# Nanobody mutations at the interface with a Shimia DUF3887 protein

The target is a DUF3887 domain-containing protein from Shimia, possibly a single domain of it.

Target sequence: MKKFTAYAALLAICTASVTQAQTNQRTQFNQGLAMFNELVMQHELGEAIDLIQIDKAYGEKDIEALNDVLRKTVPDDFVGSSTVQSAALKNGFRQELLAYWTEAGDYFYVYILMHRREDGFAVLNLQYGKDVQELLGLF

Starting nanobody, numbered sequentially along the chain: QVQLQESGGGLVQPGGSLRLSCAASGFTFSIKLMRWYRQAPGEEREFVAFITSSRGVTNYADSVKGRFTISRDNGKNTLYLQMNSLKPEDTAVYFCVAALAGFGVSWGQGTQVTVSS

Folding the sequences together gives this model.
């Protein structure tokens, strides 16, 4: 009992301190990906893409054009999302394939290849569409 | 230099209302998703609401839906949170948060909201 309680208290203290000091890479990625998924679920593809690009500044018209692509492609409301495949590569590279679907079974996919750098995540390849087999081929 | 300055916090009775403001500078406010978070004493920071740049699409935590309204004025670079029907469990420090590129975020310093009789 004492050893377990002490470990739990120390882990909680260390986790809180590490979380504050590490709001950089791991927490940043998890929060960013969750927000990305929420934006796509709301048909805000342009805002989702803008969230992850570090070297581009998207104007209001660019964001709206990307949103319109998704709204034309899958106009119905999304009811679910999931990660189809995730790969942590060497040296901070990683791939994500994300899926979103409507109640009627209309699917939309987003593939992201990115690299963790000091200033955030550089997006190296971003693809989206309805053909999951083509996107799985990028792994 | 990104700067986010919250204001409008204070002490209010249960059932009361407050309007929070966040003055933003150092980035192009009109094209960035903006968020409110809150942190009660001894708790982790909790998502409250976001608003997109383009069509003003909003999303709320279940605990505040129907009571809180997020809004923005791109002409004034200001984010707002209208809080109605306040409850003691809404007591927290409220933070303005800007979503930056590369999954980056910037946090304001926070404004205290206390709901107590």
């Amino acid at each position: 009992m004492k050893k377990f309680t002490a470990y739990a208290a120390l882990l909680a203290i260390c986790t809180a301190s590490v979380t504050q000091a590490q709001t950089n890479q791991r927490t940043q990625f998890n929060q960013g990906l969750a927000m990305f998924n929420e934006l796509v679920m709301q048909h805000e593809l342009g805002e989702a893409i803008d969230l992850i690009q570090i070297d581009k500044a998207y104007g209001e018209k660019d964001i709206e054009a990307l949103n319109d692509v998704l709204r034309k492609t899958v106009p119905d409301d999304f009811v679910g999302s999931s990660t189809v495949q995730s790969a942590a590569l060497k040296n901070g590279f990683r791939q994500e394939l994300l899926a979103y679907w409507t109640e009627a079974g209309d699917y939309f996919y987003v593939y992201i290849l990115m690299h963790r750098r000091e200033d955030g995540f550089a997006v190296l390849n971003l693809q989206y569409g309805k053909d999951v087999q083509e996107l799985l081929g990028l792994f | 230099q990104v700067q986010l300055q919250e204001s409008g916090g204070g002490l209010v009775q249960p059932g009361g209302s407050l309007r929070l403001s966040c003055a933003a500078s150092g980035f192009t406010f009109s094209i960035k998703l903006m968020r409110w978070y809150r942190q009660a004493p001894g708790e982790e920071r909790e998502f409250v609401a976001f608003i997109t740049s383009s069509r003003g699409v909003t999303n709320y935590a279940d605990s505040v839906k129907g009571r809180f309204t997020i809004s923005r004025d791109n002409g004034k670079n200001t984010l707002y949170l209208q809080m109605n029907s306040l409850k003691p469990e809404d007591t927290a420090v409220y933070f303005c948060v800007a979503a930056l590129a590369g999954f980056g975020v910037s946090w304001g310093q926070g404004t205290q909201v206390t709901v107590s009789s």

All structures and effects on binding are computed predictions, and none has been confirmed by experiment.

## The three CDR loops

Trial 1 introduces p.Ser54Lys in CDR2 and p.Gly102Met in CDR3, together a predicted setback for binding. Neither the variant nor the starting nanobody, which serves as the reference (the best design so far), adopts a reliable pose, so contacts cannot explain the result.

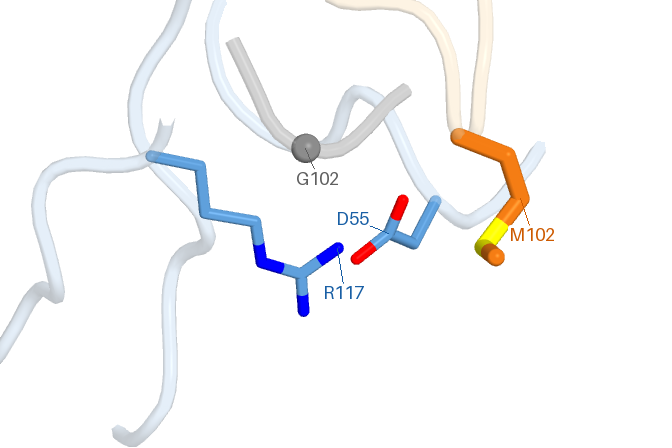
Binder p.Gly102Met is shown with target Asp55 and Arg117, with the old side chain gray, the new one orange and target residues blue. Here and below, any dashes link polar atoms that lie close in one sampled model; some don't hold up in repeat predictions, and the text doesn't count them.

Trial 2 examines p.Lys32Met in CDR1 with p.Thr52Ile in CDR2, and predicted binding worsens. Both mutations replace polar side chains with hydrophobic ones, but the pose remains uncertain and neither can be singled out.

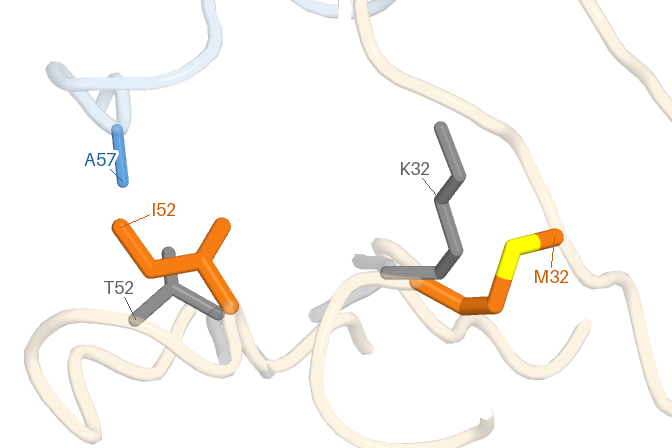
Binder p.Lys32Met and p.Thr52Ile are shown with target Ala57.

Trial 3 sets p.Ser54Thr and p.Ala101Leu against the reference, and the predicted advantage goes to the reference. The added bulk in CDR2 and CDR3 yields no dependable interface to interpret.

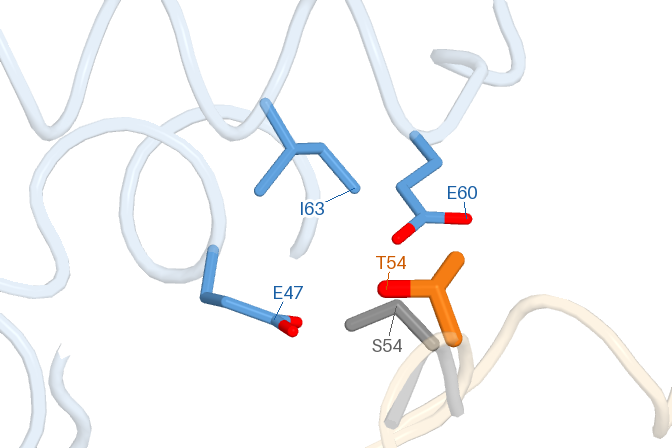
Binder p.Ser54Thr is shown with target Glu47, Glu60 and Ile63.

With p.Gly102Ile alone, in trial 4, modelled binding drops. Isoleucine restricts a backbone that glycine leaves flexible, but without a settled pose the cause is unknown. The starting nanobody remains the reference.

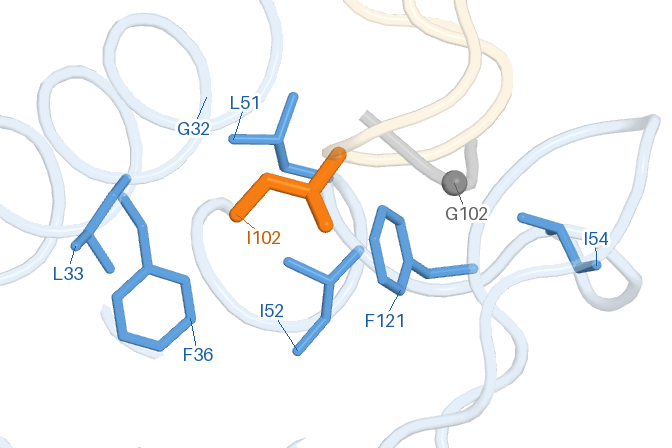
Binder p.Gly102Ile is shown with target Leu51, Ile52, Ile54 and Phe121.

## CDR2 position 52 and CDR3 position 105

For the p.Thr52Tyr variant in trial 5, binding is predicted to improve. The nanobody now has a defined pose, in which Tyr52 lies against target Leu39, Glu47 and Leu51 and hydrogen-bonds to Asp50 and the backbone of Glu47. A long side chain with a polar tip plausibly suits this partly acidic, partly hydrophobic helical surface. The variant becomes the reference.

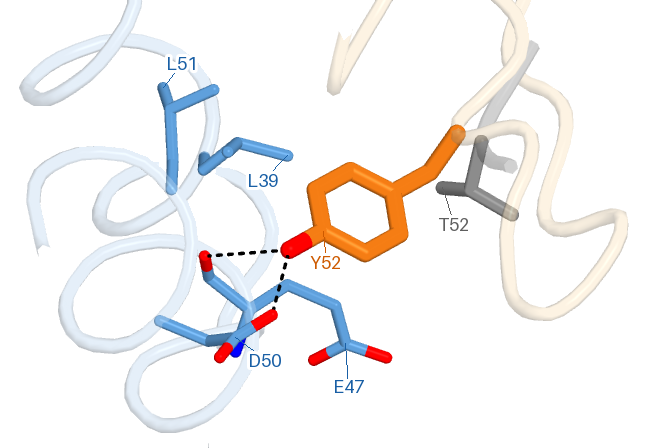
Binder p.Thr52Tyr is shown with target Leu39, Glu47, Asp50 and Leu51.

Introduced in trial 6, p.Val105Ile is a computed setback for binding. Valine rests against target Gln31 and Met35, and isoleucine keeps both contacts while also reaching Gln28. Elsewhere, binder Asn59 loses its packing against target Gln42. The extra methylene may disturb the wider fit, and Val105 is retained.

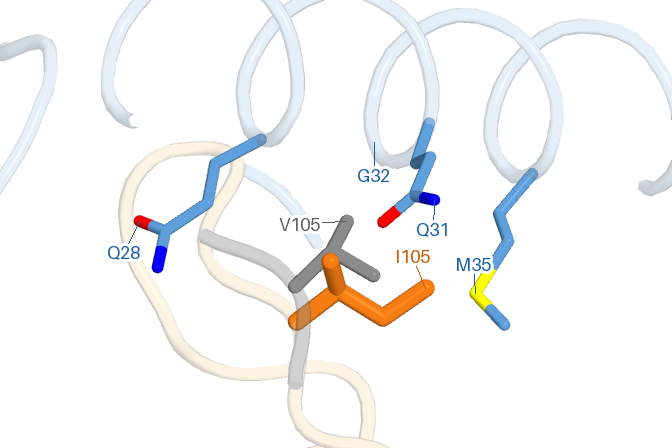
Binder p.Val105Ile is shown with target Gln28, Gln31 and Met35.

## CDR3 position 103

Trial 7 concerns p.Phe103Met, and predicted binding worsens. In the reference, Phe103 occupies a hydrophobic pocket formed by target Phe29, Gly32, Leu33, Ile52, Met114 and Phe121. With methionine, the pose becomes uncertain. A flexible hydrophobic chain apparently cannot replace the rigid, flat ring.

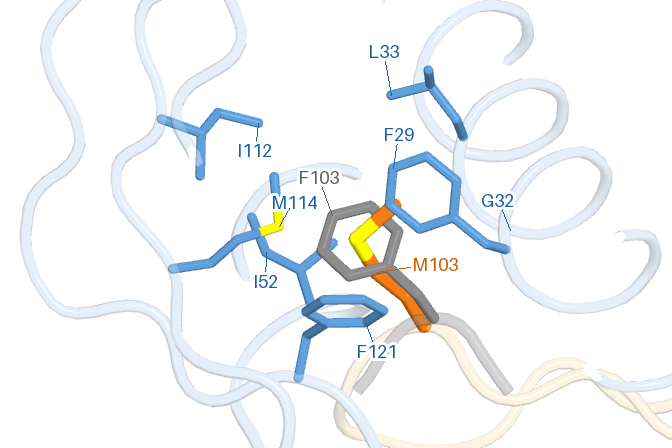
Binder p.Phe103Met is shown with target Phe29, Leu33, Ile52, Met114 and Phe121.

In trial 8, p.Phe103Arg is compared with the reference, which holds the predicted advantage. Arginine gives up the pocket contacts and lies against target Ile54, probably because its charge is costly to bury. The pose shifts, so binder Val57 meets target Glu44 and binder Gly102 forms a backbone hydrogen bond with target Leu51. However, binder Lys32 loses its hydrogen bond to the target Asp50 backbone, and binder Arg55 and Val97 separate from target Ile63 and Met35, respectively.

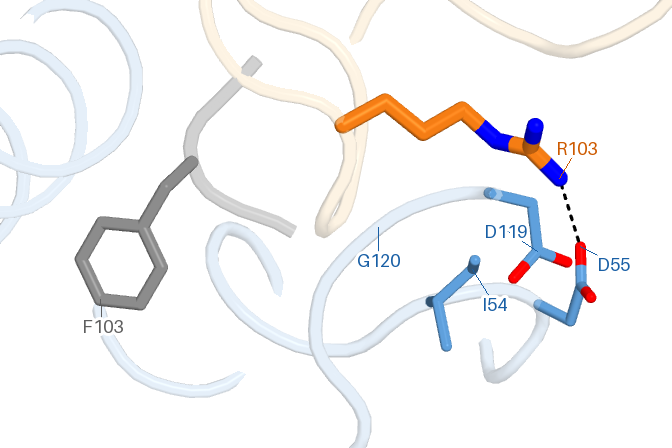
Binder p.Phe103Arg is shown with target Ile54, Asp55 and Asp119.

With p.Phe103Thr, in trial 9, modelled binding drops sharply. No reliable pose remains. Threonine is short and polar, and would presumably leave much of the pocket empty.

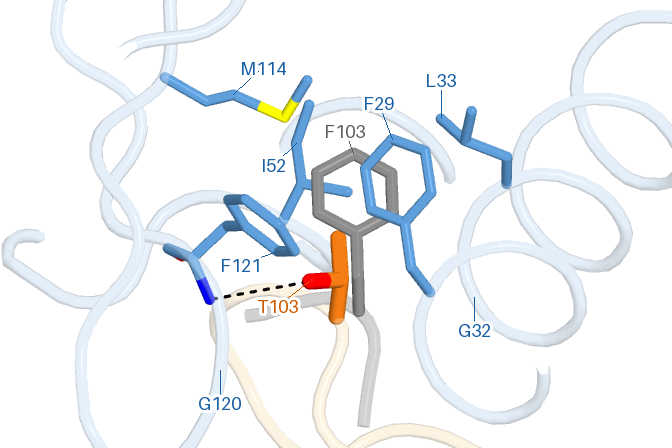
Binder p.Phe103Thr is shown with target Phe29, Leu33, Ile52 and Phe121.

For the p.Phe103Val variant in trial 10, binding is predicted to deteriorate greatly. The pose is again unresolved. Valine resembles threonine in shape but has no hydroxyl, which suggests that size and shape matter beyond polarity. The reference keeps Phe103.

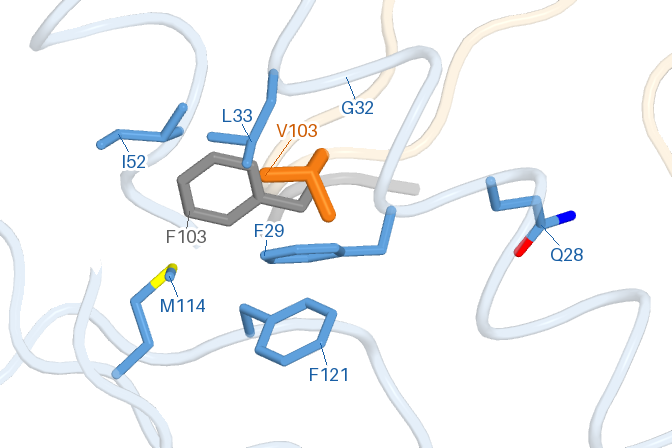
Binder p.Phe103Val is shown with target Phe29, Leu33, Met114 and Phe121.

## CDR3 position 99 and CDR1 positions 29 and 30

Introduced in trial 11, p.Ala99Trp is a predicted improvement for binding. Alanine only grazes target Met35 and Leu51, whereas tryptophan packs against Met35 and hydrogen-bonds to the Gln31 backbone. The pose shifts, bringing binder Leu33 onto target Met35, while binder Phe50 leaves target Leu39 and binder Asn59 loses its packing and hydrogen bond with target Gln42. The indole's broad face and NH donor likely outweigh these losses. The mutation is carried forward.

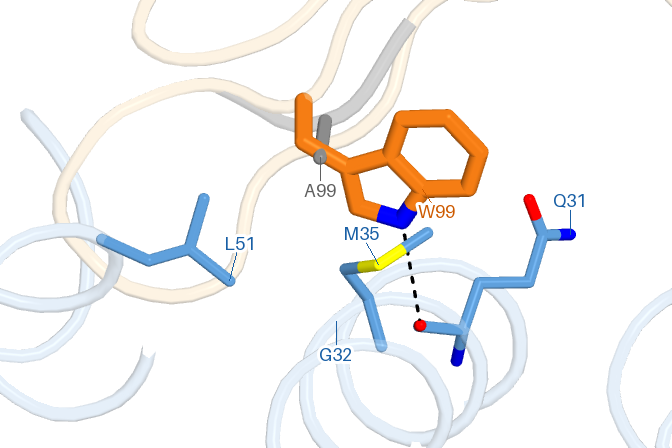
Binder p.Ala99Trp is shown with target Gln31, Met35 and Leu51.

Trial 12 combines p.Phe29Ser and p.Ser30Arg, and computed binding improves. Neither original residue contacts the target consistently, nor does the new Ser29. Arg30 packs against Asp119 in a target loop and forms a salt bridge with it. This charge pairing is a plausible cause, although the mutations are not tested separately. Both enter the reference.

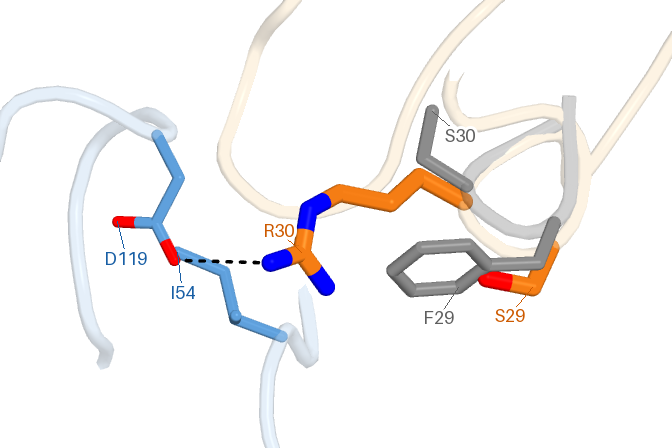
Binder p.Phe29Ser and p.Ser30Arg are shown with target Ile54 and Asp119.

## CDR2 position 52 and the CDR3 and CDR1 contacts

Trial 13 sets p.Tyr52Gln against the reference, and predicted binding is roughly tied. In this reference, Tyr52 packs against target Glu47 and hydrogen-bonds to its backbone. Glutamine preserves the packing and hydrogen-bonds to target Glu44 instead. Reach and a polar tip therefore seem more important here than aromaticity. Tyr52 stays.

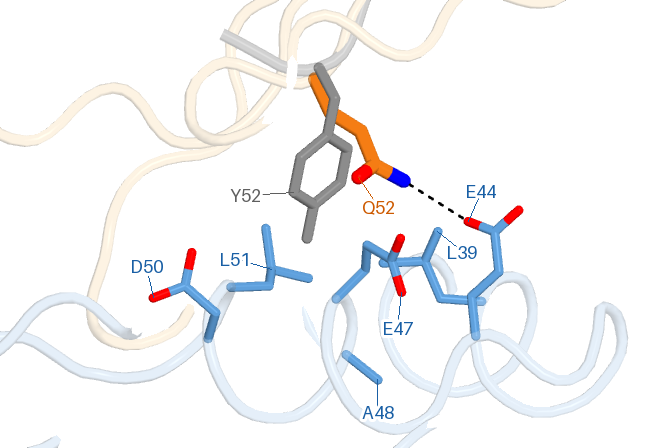
Binder p.Tyr52Gln is shown with target Glu44, Glu47 and Asp50.

With p.Phe103Ile, in trial 14, modelled binding falls steeply. Isoleucine still contacts target Phe29, Gly32, Ile52 and Phe121, but not Leu33 or Met114. Binder Gly102 switches its backbone hydrogen bond from target Ile52 to Leu51, binder Ala101 leaves target Ile54, and binder Lys32 loses its bond to the target Asp50 backbone.

New packing of binder Arg55 against target Glu47 and a backbone hydrogen bond from binder Val105 to target Gln28 do not compensate. Like threonine and valine, isoleucine branches at the β-carbon, a shape that may both underfill the pocket and displace the loop.

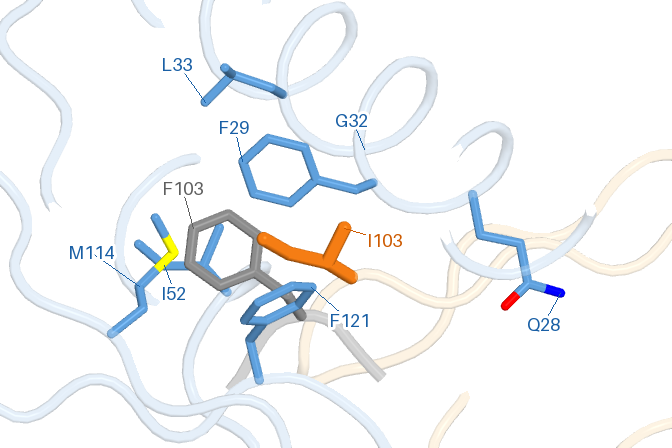
Binder p.Phe103Ile is shown with target Phe29, Leu33, Ile52, Met114 and Phe121.

For the variant carrying p.Arg30Phe and p.Leu100Ile in trial 15, binding is predicted to deteriorate. Phe30 has no stable target contact, so the salt bridge to target Asp119 disappears, and the pose shifts. Binder residue 100 only brushes target Leu51 as either leucine or isoleucine. The lost charge is the likelier cause, but it is not isolated, and neither mutation is kept.

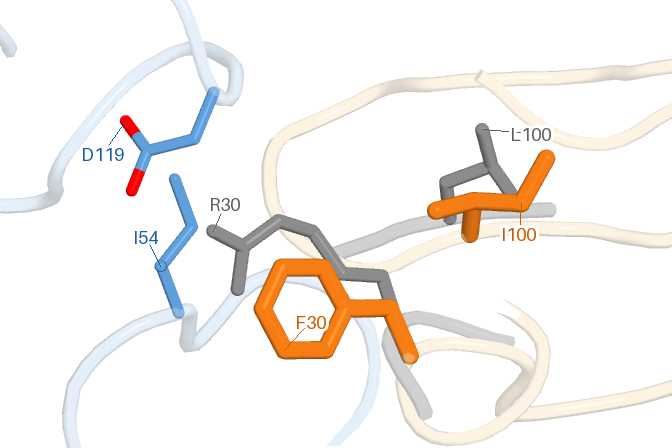
Binder p.Arg30Phe and p.Leu100Ile are shown with target Ile54 and Asp119.

## The interface as a whole

The best design comes from trial 12 and carries p.Phe29Ser, p.Ser30Arg, p.Thr52Tyr and p.Ala99Trp. Its predicted binding is far better than that of the starting nanobody, and its modelled interface is moderately confident.

Final sequence: QVQLQESGGGLVQPGGSLRLSCAASGFTSRIKLMRWYRQAPGEEREFVAFIYSSRGVTNYADSVKGRFTISRDNGKNTLYLQMNSLKPEDTAVYFCVAWLAGFGVSWGQGTQVTVSS

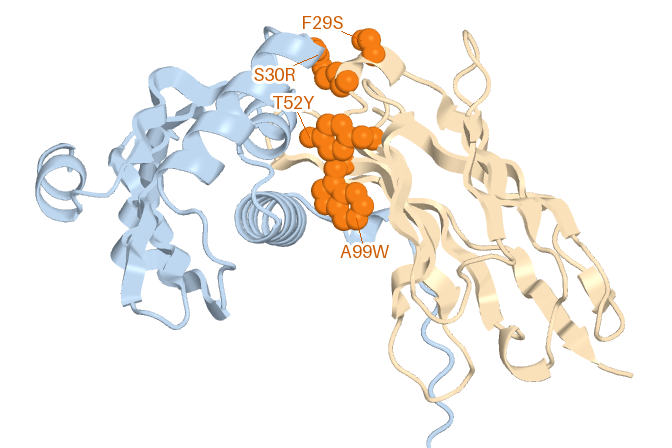
The final complex is shown with the target pale blue, the binder pale orange and the side chains that differ from the start as orange spheres.

The predictions favor phenylalanine at binder position 103, filling the target's hydrophobic pocket, beside a Gly102 whose backbone hydrogen-bonds to target Ile52 and Phe121. They also favor tryptophan at binder position 99, against target Gln31 and Met35, and a long polar side chain, tyrosine or glutamine, at binder position 52 near target Glu47.

Around this core, positive binder residues meet the target's acids: Arg30 pairs with Asp119, Lys32 with Asp50, Arg35 with Glu38 and Arg55 with Glu47, although none of these pairs is tested alone. The predictions disfavor isoleucine in place of binder Val105 and every replacement tried for binder Phe103, most strongly the β-branched threonine, valine and isoleucine.